The target is a bacterial HicB family antitoxin of a type II toxin-antitoxin system.

Target sequence: MRLVYRVEFETDPKTGQVTAKLPSLNHTADFGDTAEEAVANLRELAAGFVEVLLNEGKAVPPSDATGGGGVFLALEIKEGKRRRRAMSNRRARK

Starting antibody Fv, numbered sequentially along each chain: VH: QVQLQQPGAELVKPGASVKLSCKASGYTATSLPAHWVKQRPGRGLEWIGRIFPDSGKTAYNEKFKSKATLTVDKPSSTAYMALSSLTSADSAVYYCARESGFDAGVLEYWGQGTTLTVSS VL: QAVVTQESALTTSPGETVTLTCRSSTGAVTSTENVNWVQEKPDHLFTGLIGGTGNRVPGVPARFSGSLIGDKAALTITGGQTEDEAIYFCALVLSKSYVFGGGTKLTVL

This is the structural model for those sequences.
Amino acid sequence: MRLVYRVEFETDPKTGQVTAKLPSLNHTADFGDTAEEAVANLRELAAGFVEVLLNEGKAVPPSDATGGGGVFLALEIKEGKRRRRAMSNRRARK
Amino acid sequence: QVQLQQPGAELVKPGASVKLSCKASGYTATSLPAHWVKQRPGRGLEWIGRIFPDSGKTAYNEKFKSKATLTVDKPSSTAYMALSSLTSADSAVYYCARESGFDAGVLEYWGQGTTLTVSS
Amino acid sequence: QAVVTQESALTTSPGETVTLTCRSSTGAVTSTENVNWVQEKPDHLFTGLIGGTGNRVPGVPARFSGSLIGDKAALTITGGQTEDEAIYFCALVLSKSYVFGGGTKLTVL
């Protein structure tokens, strides 16, 4: 599945450290010495978080609209291996 | 019901290496980072580093970059920290921590710690 | 090196509101530091309460709230209870490391 989220950046004026975060993905955030590094770290953390949501059967926030400019992070999540309990105890969903 | 299981104690000689373990049970956020923290009496808590289980990518506190090596065995849900060239300054309680499945970056779950004693 | 400073000890009473603070030697605490609050109860029982400054972990009582107040991070316990007696650590992300404060011992009498 492909997800796209708007990235917000903040820079610590004292150190130049950059924070990158995804407001639409529960404010997931990571850090770096540059915006590029912060986004690279954020991509890995965000991908892991989305996999957790899928494995737990929780809703994944929809992609952000990309019109109107800004910086966006694209995540490519492997299709559809949800963790499943044995189906002997549950009806299959339609 | 999440538990992070660590050995209670390790006794080692100066100059040796040790590999500390942290086994998660009941923890479903297996792709989120594992963290390690050092505690010495009167010196508070020091963050050592974190590891992403899927890629093996690490980040270290600069102070520990030449001391600690983090690894993960994802199938067994076990994080490891190797400490090298041990001295008495390495005697401490070492905790593992795992991030929340609800808010990444939150150190929700902690082990009870391993007390490492480096005999001098 | 960056130093994170907390009150060493605070005393409160059941039903009272108490605020613990967390200061950085590098300047004002902002959202960029991803403030965490962690509770330690006897026998090394650590539990994360709050991250991202004010995001409460599910299951943590609503009386715990995190915020930025002036130049500091704050943990406020509104209507404190006897089981809230613990040591509370803040942690800030500074220079890509978590930096812990010294911890505040909260006594509830």

All structures and changes in binding described here are computed, and none has been checked by experiment.

## Mutant 1: light CDR1

Light Ser31 hydrogen-bonds to target Glu10, while light Thr32 rests against Glu10 and Thr19 and makes a backbone hydrogen bond to Thr19. What does light S31E + T32Y do?

Prediction: The effect is about neutral, so the starting design remains the running best. Light Glu31 finds no stable partner, but light Tyr32 takes over the bond to target Glu10, probably an even trade.

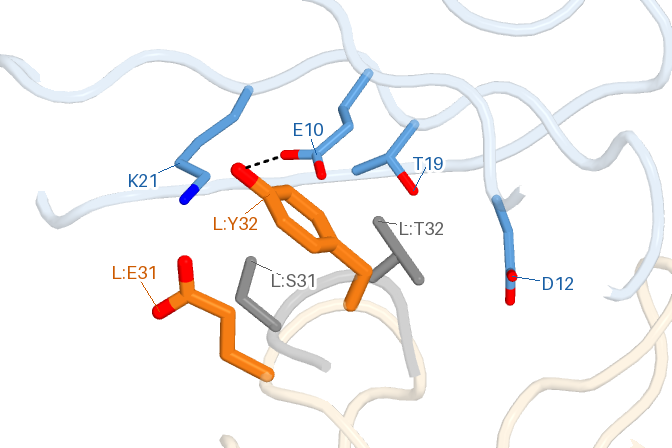
Light S31E + T32Y near target Glu10, Asp12, Thr19 and Lys21, with old side chains gray, new ones orange and target residues blue. Each close-up shows one of several predicted models, with close polar atoms joined by dashes; only those that persist from model to model count as bonds in the text.

## Mutant 2: light CDR3

Light Val93 lies against target Phe31, and light Leu94 grazes target Gln17. How does light V93I + L94I fare?

Prediction: It ranks higher and becomes the running best. Light Ile93 keeps the Phe31 contact and adds a backbone hydrogen bond to Gln17, while light Ile94 stays peripheral. The larger hydrophobic side chain at 93 may fit the ring better, though neither replacement is tested alone.

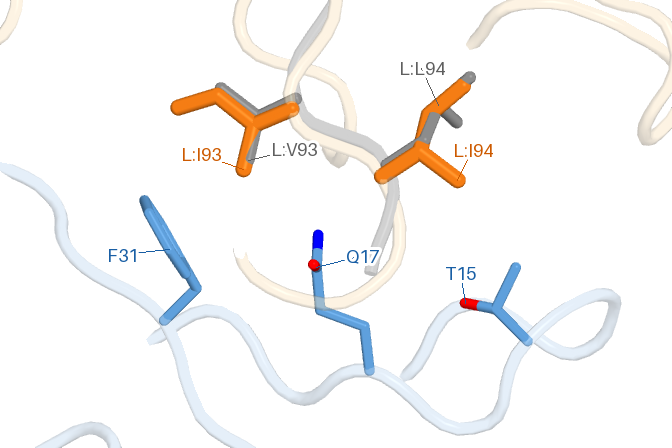
Light V93I + L94I beside target Thr15, Gln17 and Phe31.

## Mutant 3: heavy CDR2, light CDR1

Heavy Phe52 sits against Glu44 and Leu45 of a target helix, and light Ser31 bonds to target Glu10. What follows from heavy F52Y + light S31F?

Prediction: The effect is strongly negative. No reliable binding geometry emerges, so contacts cannot show which replacement is responsible.

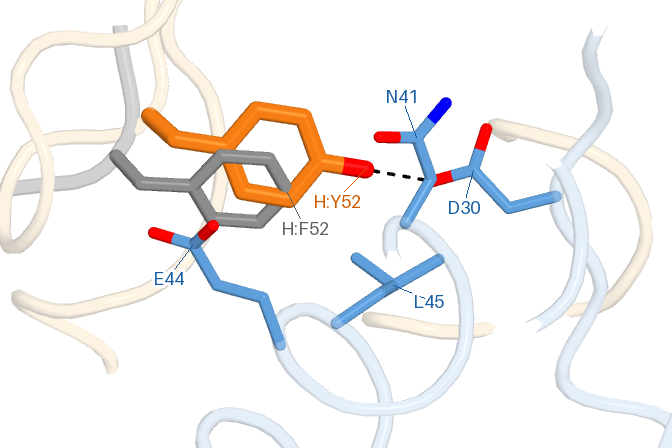
Heavy F52Y with target Asp30, Asn41, Glu44 and Leu45.

## Mutant 4: heavy CDR2, light CDR3

Light Lys96 forms salt bridges with target Asp33 and Glu37, lies along residues 31 to 33, and bonds to Gln17 through its backbone. What if it changes along with the helix-facing heavy Phe52, in heavy F52H + light K96Y?

Prediction: The mutant ranks far lower, and its placement on the target is uncertain. Tyrosine cannot form those salt bridges and histidine is more polar than phenylalanine, so either could be costly.

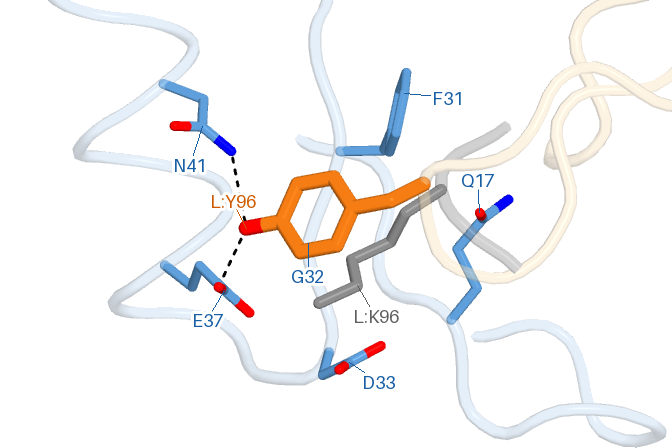
Light K96Y with target Gln17, Phe31, Asp33 and Glu37.

## Mutant 5: heavy CDR2, light CDR1

Heavy Asp54 sits near the like-charged target Glu51, and light Asn34 has no consistent contact in the running best. Does heavy D54E + light N34Y help or hurt?

Prediction: It is expected to help and becomes the running best. Heavy Glu54 remains near Glu51 but reaches target Lys81 for a salt bridge. Light Tyr34 settles against target Thr19 and Ala29. Longer reach at either position may explain the gain.

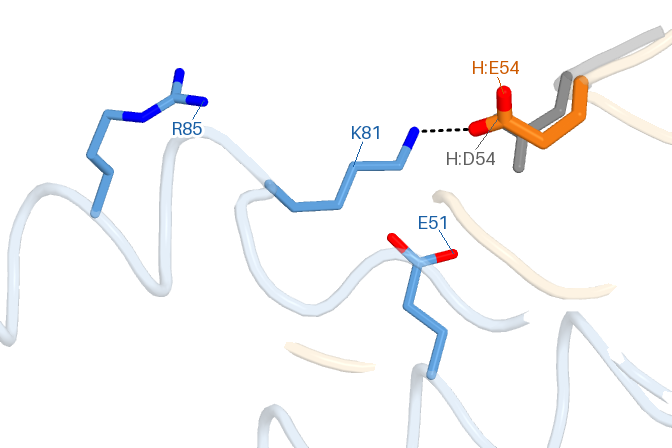
Heavy D54E with target Glu51, Lys81 and Arg85.

## Mutant 6: heavy CDR1, light CDR3

Heavy Tyr27 has no lasting target contact, while light Ile93 touches target Phe31 and bonds to Gln17 through its backbone. Where does heavy Y27E + light I93Q rank?

Prediction: It ranks much lower. Light Gln93 retains both interactions and heavy Glu27 merely brushes target Asn55, so the contacts explain little. A polar amide may suit Phe31 poorly, or Tyr27 may support its own loop.

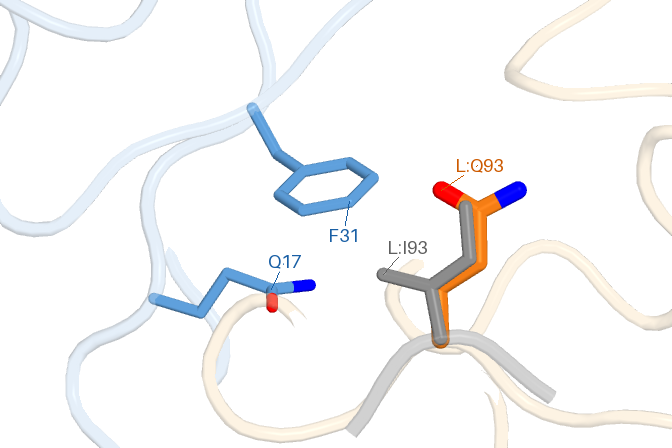
Light I93Q beside target Gln17 and Phe31.

## Mutant 7: heavy CDR1 and CDR2

Heavy Arg50 forms a salt bridge with Asp30 on a target strand, while heavy Tyr27 has no regular partner. What happens with heavy Y27F + R50L?

Prediction: The pair is computed to be highly unfavorable, and the complex cannot be modelled with confidence. Losing the charge opposite Asp30 is a plausible cause.

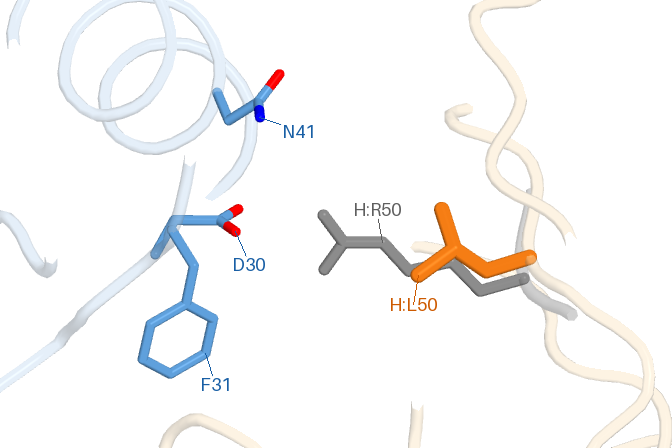
Heavy R50L with target Asp30, Phe31 and Asn41.

## Mutant 8: heavy CDR2, light CDR3

Heavy Arg50 pairs with target Asp30, and light Ile94 only skims target Gln17. How does heavy R50Q + light I94W compare?

Prediction: It badly underperforms in silico. Light Trp94 gains contact with target Thr15, but heavy Gln50 holds nothing steadily. A neutral polar side chain seems a poor substitute for the salt bridge, although the tryptophan could contribute.

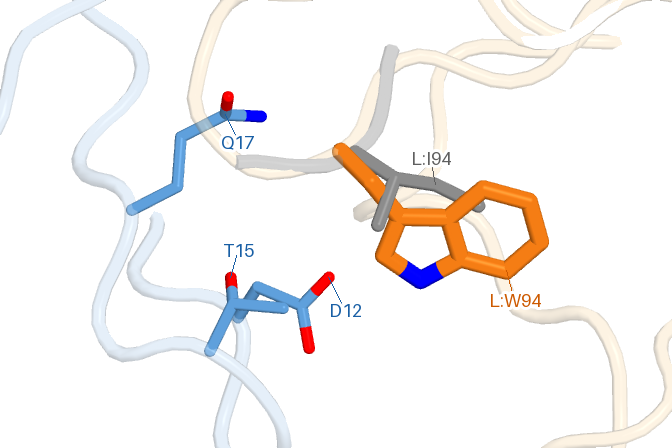
Light I94W near target Asp12, Thr15 and Gln17.

## Mutant 9: heavy CDR2, light CDR3

Heavy Glu54 bridges to target Lys81 while lying near Glu51, and light Ile93 contacts target Phe31 and Gln17. What is the effect of heavy E54W + light I93S?

Prediction: The effect is negative. Heavy Trp54 leans on target Ala47 without the salt bridge, and heavy Ser55 loses its backbone bond to target Glu44. Light Ser93 adds a hydrogen bond to Gln17 but offers Phe31 less hydrophobic surface. The losses apparently outweigh the gains.

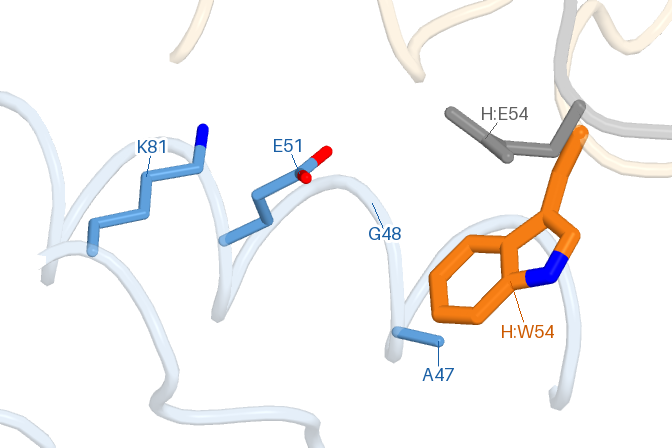
Heavy E54W with target Ala47, Gly48, Glu51 and Lys81.

## Mutant 10: heavy CDR1

Heavy Ser31 hydrogen-bonds to target Glu51, and heavy Leu32 covers Gly48 and Val52 on the same helix. What does heavy S31L + L32K bring?

Prediction: It is expected to hurt considerably. Heavy Leu31 meets Glu51 and Val52 without the hydrogen bond, and heavy Lys32 has only glancing contact with target Leu45, Gly48 and Phe49. This nonpolar patch probably suits a charge poorly.

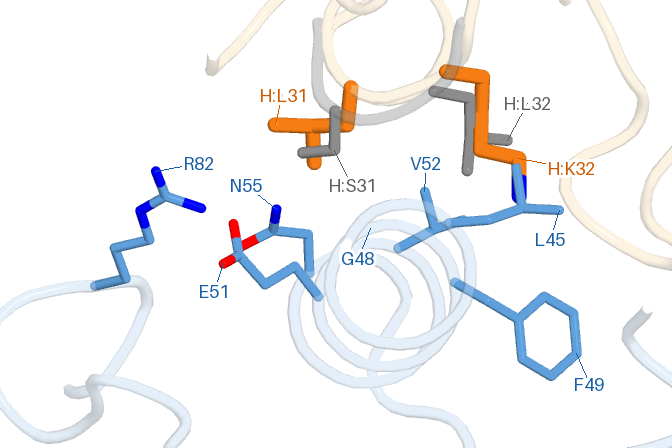
Heavy S31L + L32K with target Leu45, Gly48, Phe49, Glu51 and Val52.

## Mutant 11: heavy CDR1 and CDR2

Heavy Leu32 and Phe52 together cover target Glu44, Leu45, Gly48 and Val52. How do the smaller residues of heavy L32V + F52G perform?

Prediction: The mutant falls far below the running best. Heavy Val32 touches Leu45 and Gly48 but no longer Val52, and heavy Gly52 hardly reaches Glu44. Reduced hydrophobic cover of the helix is the likely reason.

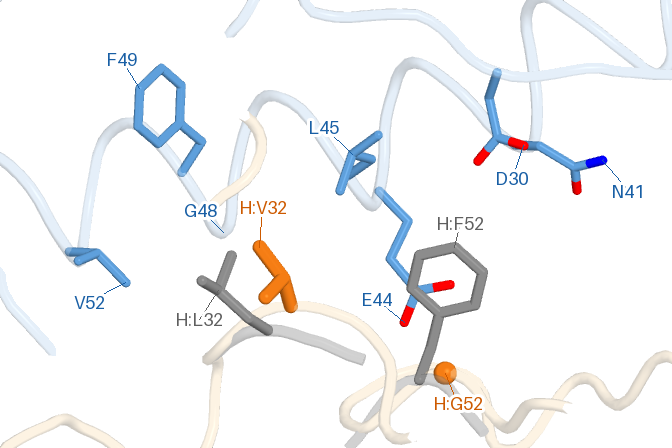
Heavy L32V + F52G with target Glu44, Leu45, Gly48 and Val52.

## Mutant 12: heavy CDR2, light CDR3

Heavy Ser55 bonds to target Glu44 through both side chain and backbone, while light Ile93 engages target Phe31 and Gln17. What comes of heavy S55N + light I93L?

Prediction: The result is strongly unfavorable. Heavy Asn55 still bonds to Glu44 and light Leu93 still touches Phe31, but both positions lose their backbone hydrogen bonds. Side-chain shape may help position these loops.

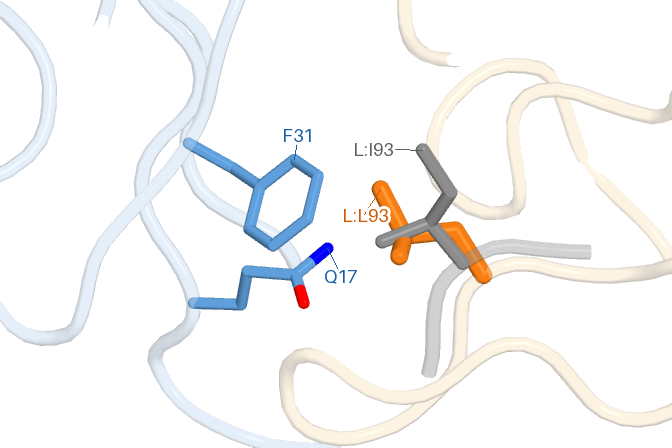
Light I93L beside target Gln17 and Phe31.

## Mutant 13: heavy CDR3

Heavy Phe102 brushes target Asn26, and heavy Asp103 lightly touches Asn26 and His27. Does heavy F102D + D103G shift the ranking?

Prediction: It ranks about level, and the running best stands. Heavy Asp102 gains a backbone bond to Asn26 and a salt bridge with target Lys58, while heavy Gly103 makes only faint contacts. Glycine's flexibility might offset these additions.

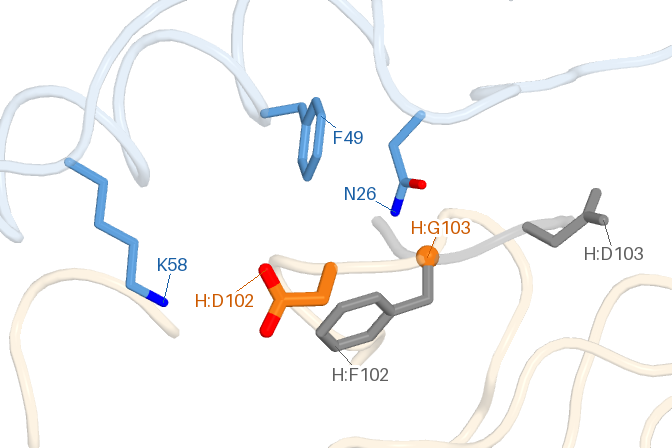
Heavy F102D + D103G with target Asn26, Phe49 and Lys58, the old binder laid onto the new pose.

## Mutant 14: heavy CDR2 and CDR3

Heavy Arg50 bridges to target Asp30, and heavy Phe102 sits at the edge of target Asn26. What about heavy R50V + F102L?

Prediction: It underperforms in silico. Heavy Leu102 remains marginal, heavy Val50 has no stable contact, and heavy Phe52 trades target Leu45 for Asp30 and Asn41. All the Arg50 replacements accompany a decline, which points to the salt bridge.

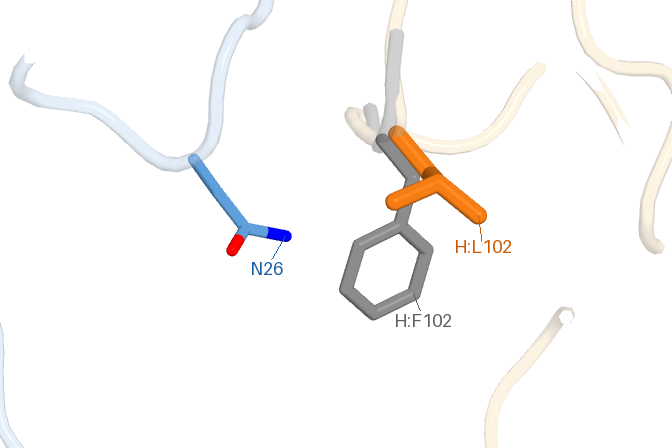
Heavy F102L beside target Asn26.

## Mutant 15: light CDR1

Light Gly27 grazes target Lys14. Light Thr32 now lies against target Glu10 and Asp12, bonding to Asp12 and, through its backbone, to Gln17. How does light G27D + T32A fare?

Prediction: The effect is strongly positive, giving a new running best. Light Asp27 rests against Lys14, and light Ala32 keeps contact with Asp12 but loses the hydrogen bonds. Elsewhere, heavy Asp103 gains backbone-to-backbone bonds with target Asn26 and Ala29. Charge complementarity and a smaller side chain may let the antibody seat better, though their shares are unknown.

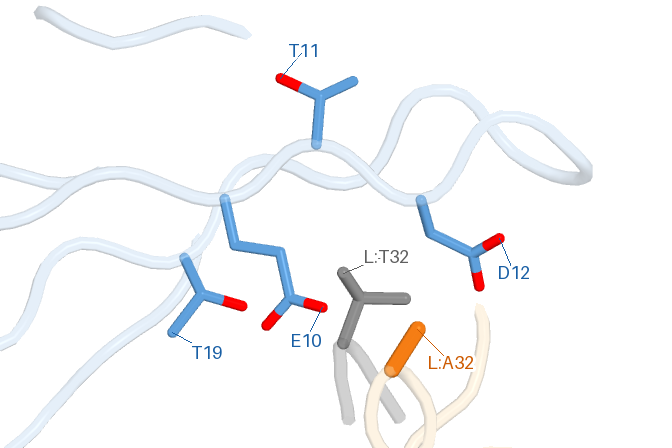
Light T32A with target Glu10, Thr11, Asp12 and Thr19.

## What the predictions favor

The best design overall is mutant 15, which ranks far above the start in silico. It carries heavy D54E and light G27D + T32A + N34Y + V93I + L94I.

Final sequence: VH: QVQLQQPGAELVKPGASVKLSCKASGYTATSLPAHWVKQRPGRGLEWIGRIFPESGKTAYNEKFKSKATLTVDKPSSTAYMALSSLTSADSAVYYCARESGFDAGVLEYWGQGTTLTVSS VL: QAVVTQESALTTSPGETVTLTCRSSTDAVTSAEYVNWVQEKPDHLFTGLIGGTGNRVPGVPARFSGSLIGDKAALTITGGQTEDEAIYFCALIISKSYVFGGGTKLTVL

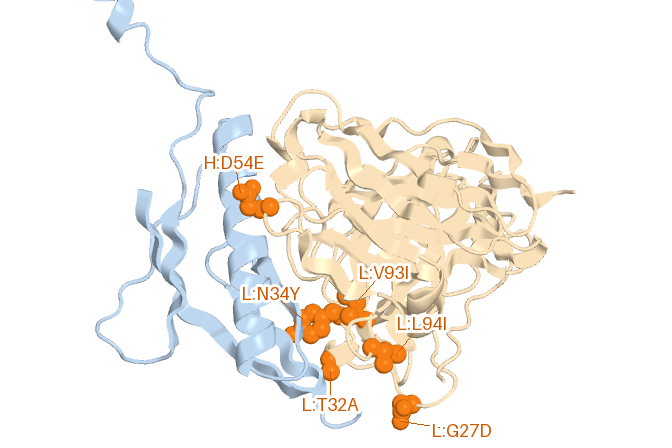
The final complex, with the target pale blue, the binder pale orange and side chains that differ from the start as orange spheres.

Because replacements come in pairs, preferences at single positions are inferences. Along the target helix, the predictions favor hydrophobic heavy Leu32 and Phe52 over the stretch from Leu45 to Val52, with small hydrogen-bonding serines at heavy 31 and 55 for Glu51 and Glu44. The target's acids call for positive partners: heavy Arg50 for Asp30, and light Lys96 for Asp33 and Glu37.

Around target Phe31 and Thr19, the predictions favor a beta-branched isoleucine at light 93 and an aromatic tyrosine at light 34. They also favor a small residue at light 32 together with an acid at light 27, beside target Lys14. Glutamate is the preferred residue at heavy 54, although its bridge to Lys81 is absent from the final model.

Avoid removing the positive charges, shrinking the residues that cover the helix or making them polar, and giving up backbone hydrogen bonds for the sake of a seemingly conservative replacement.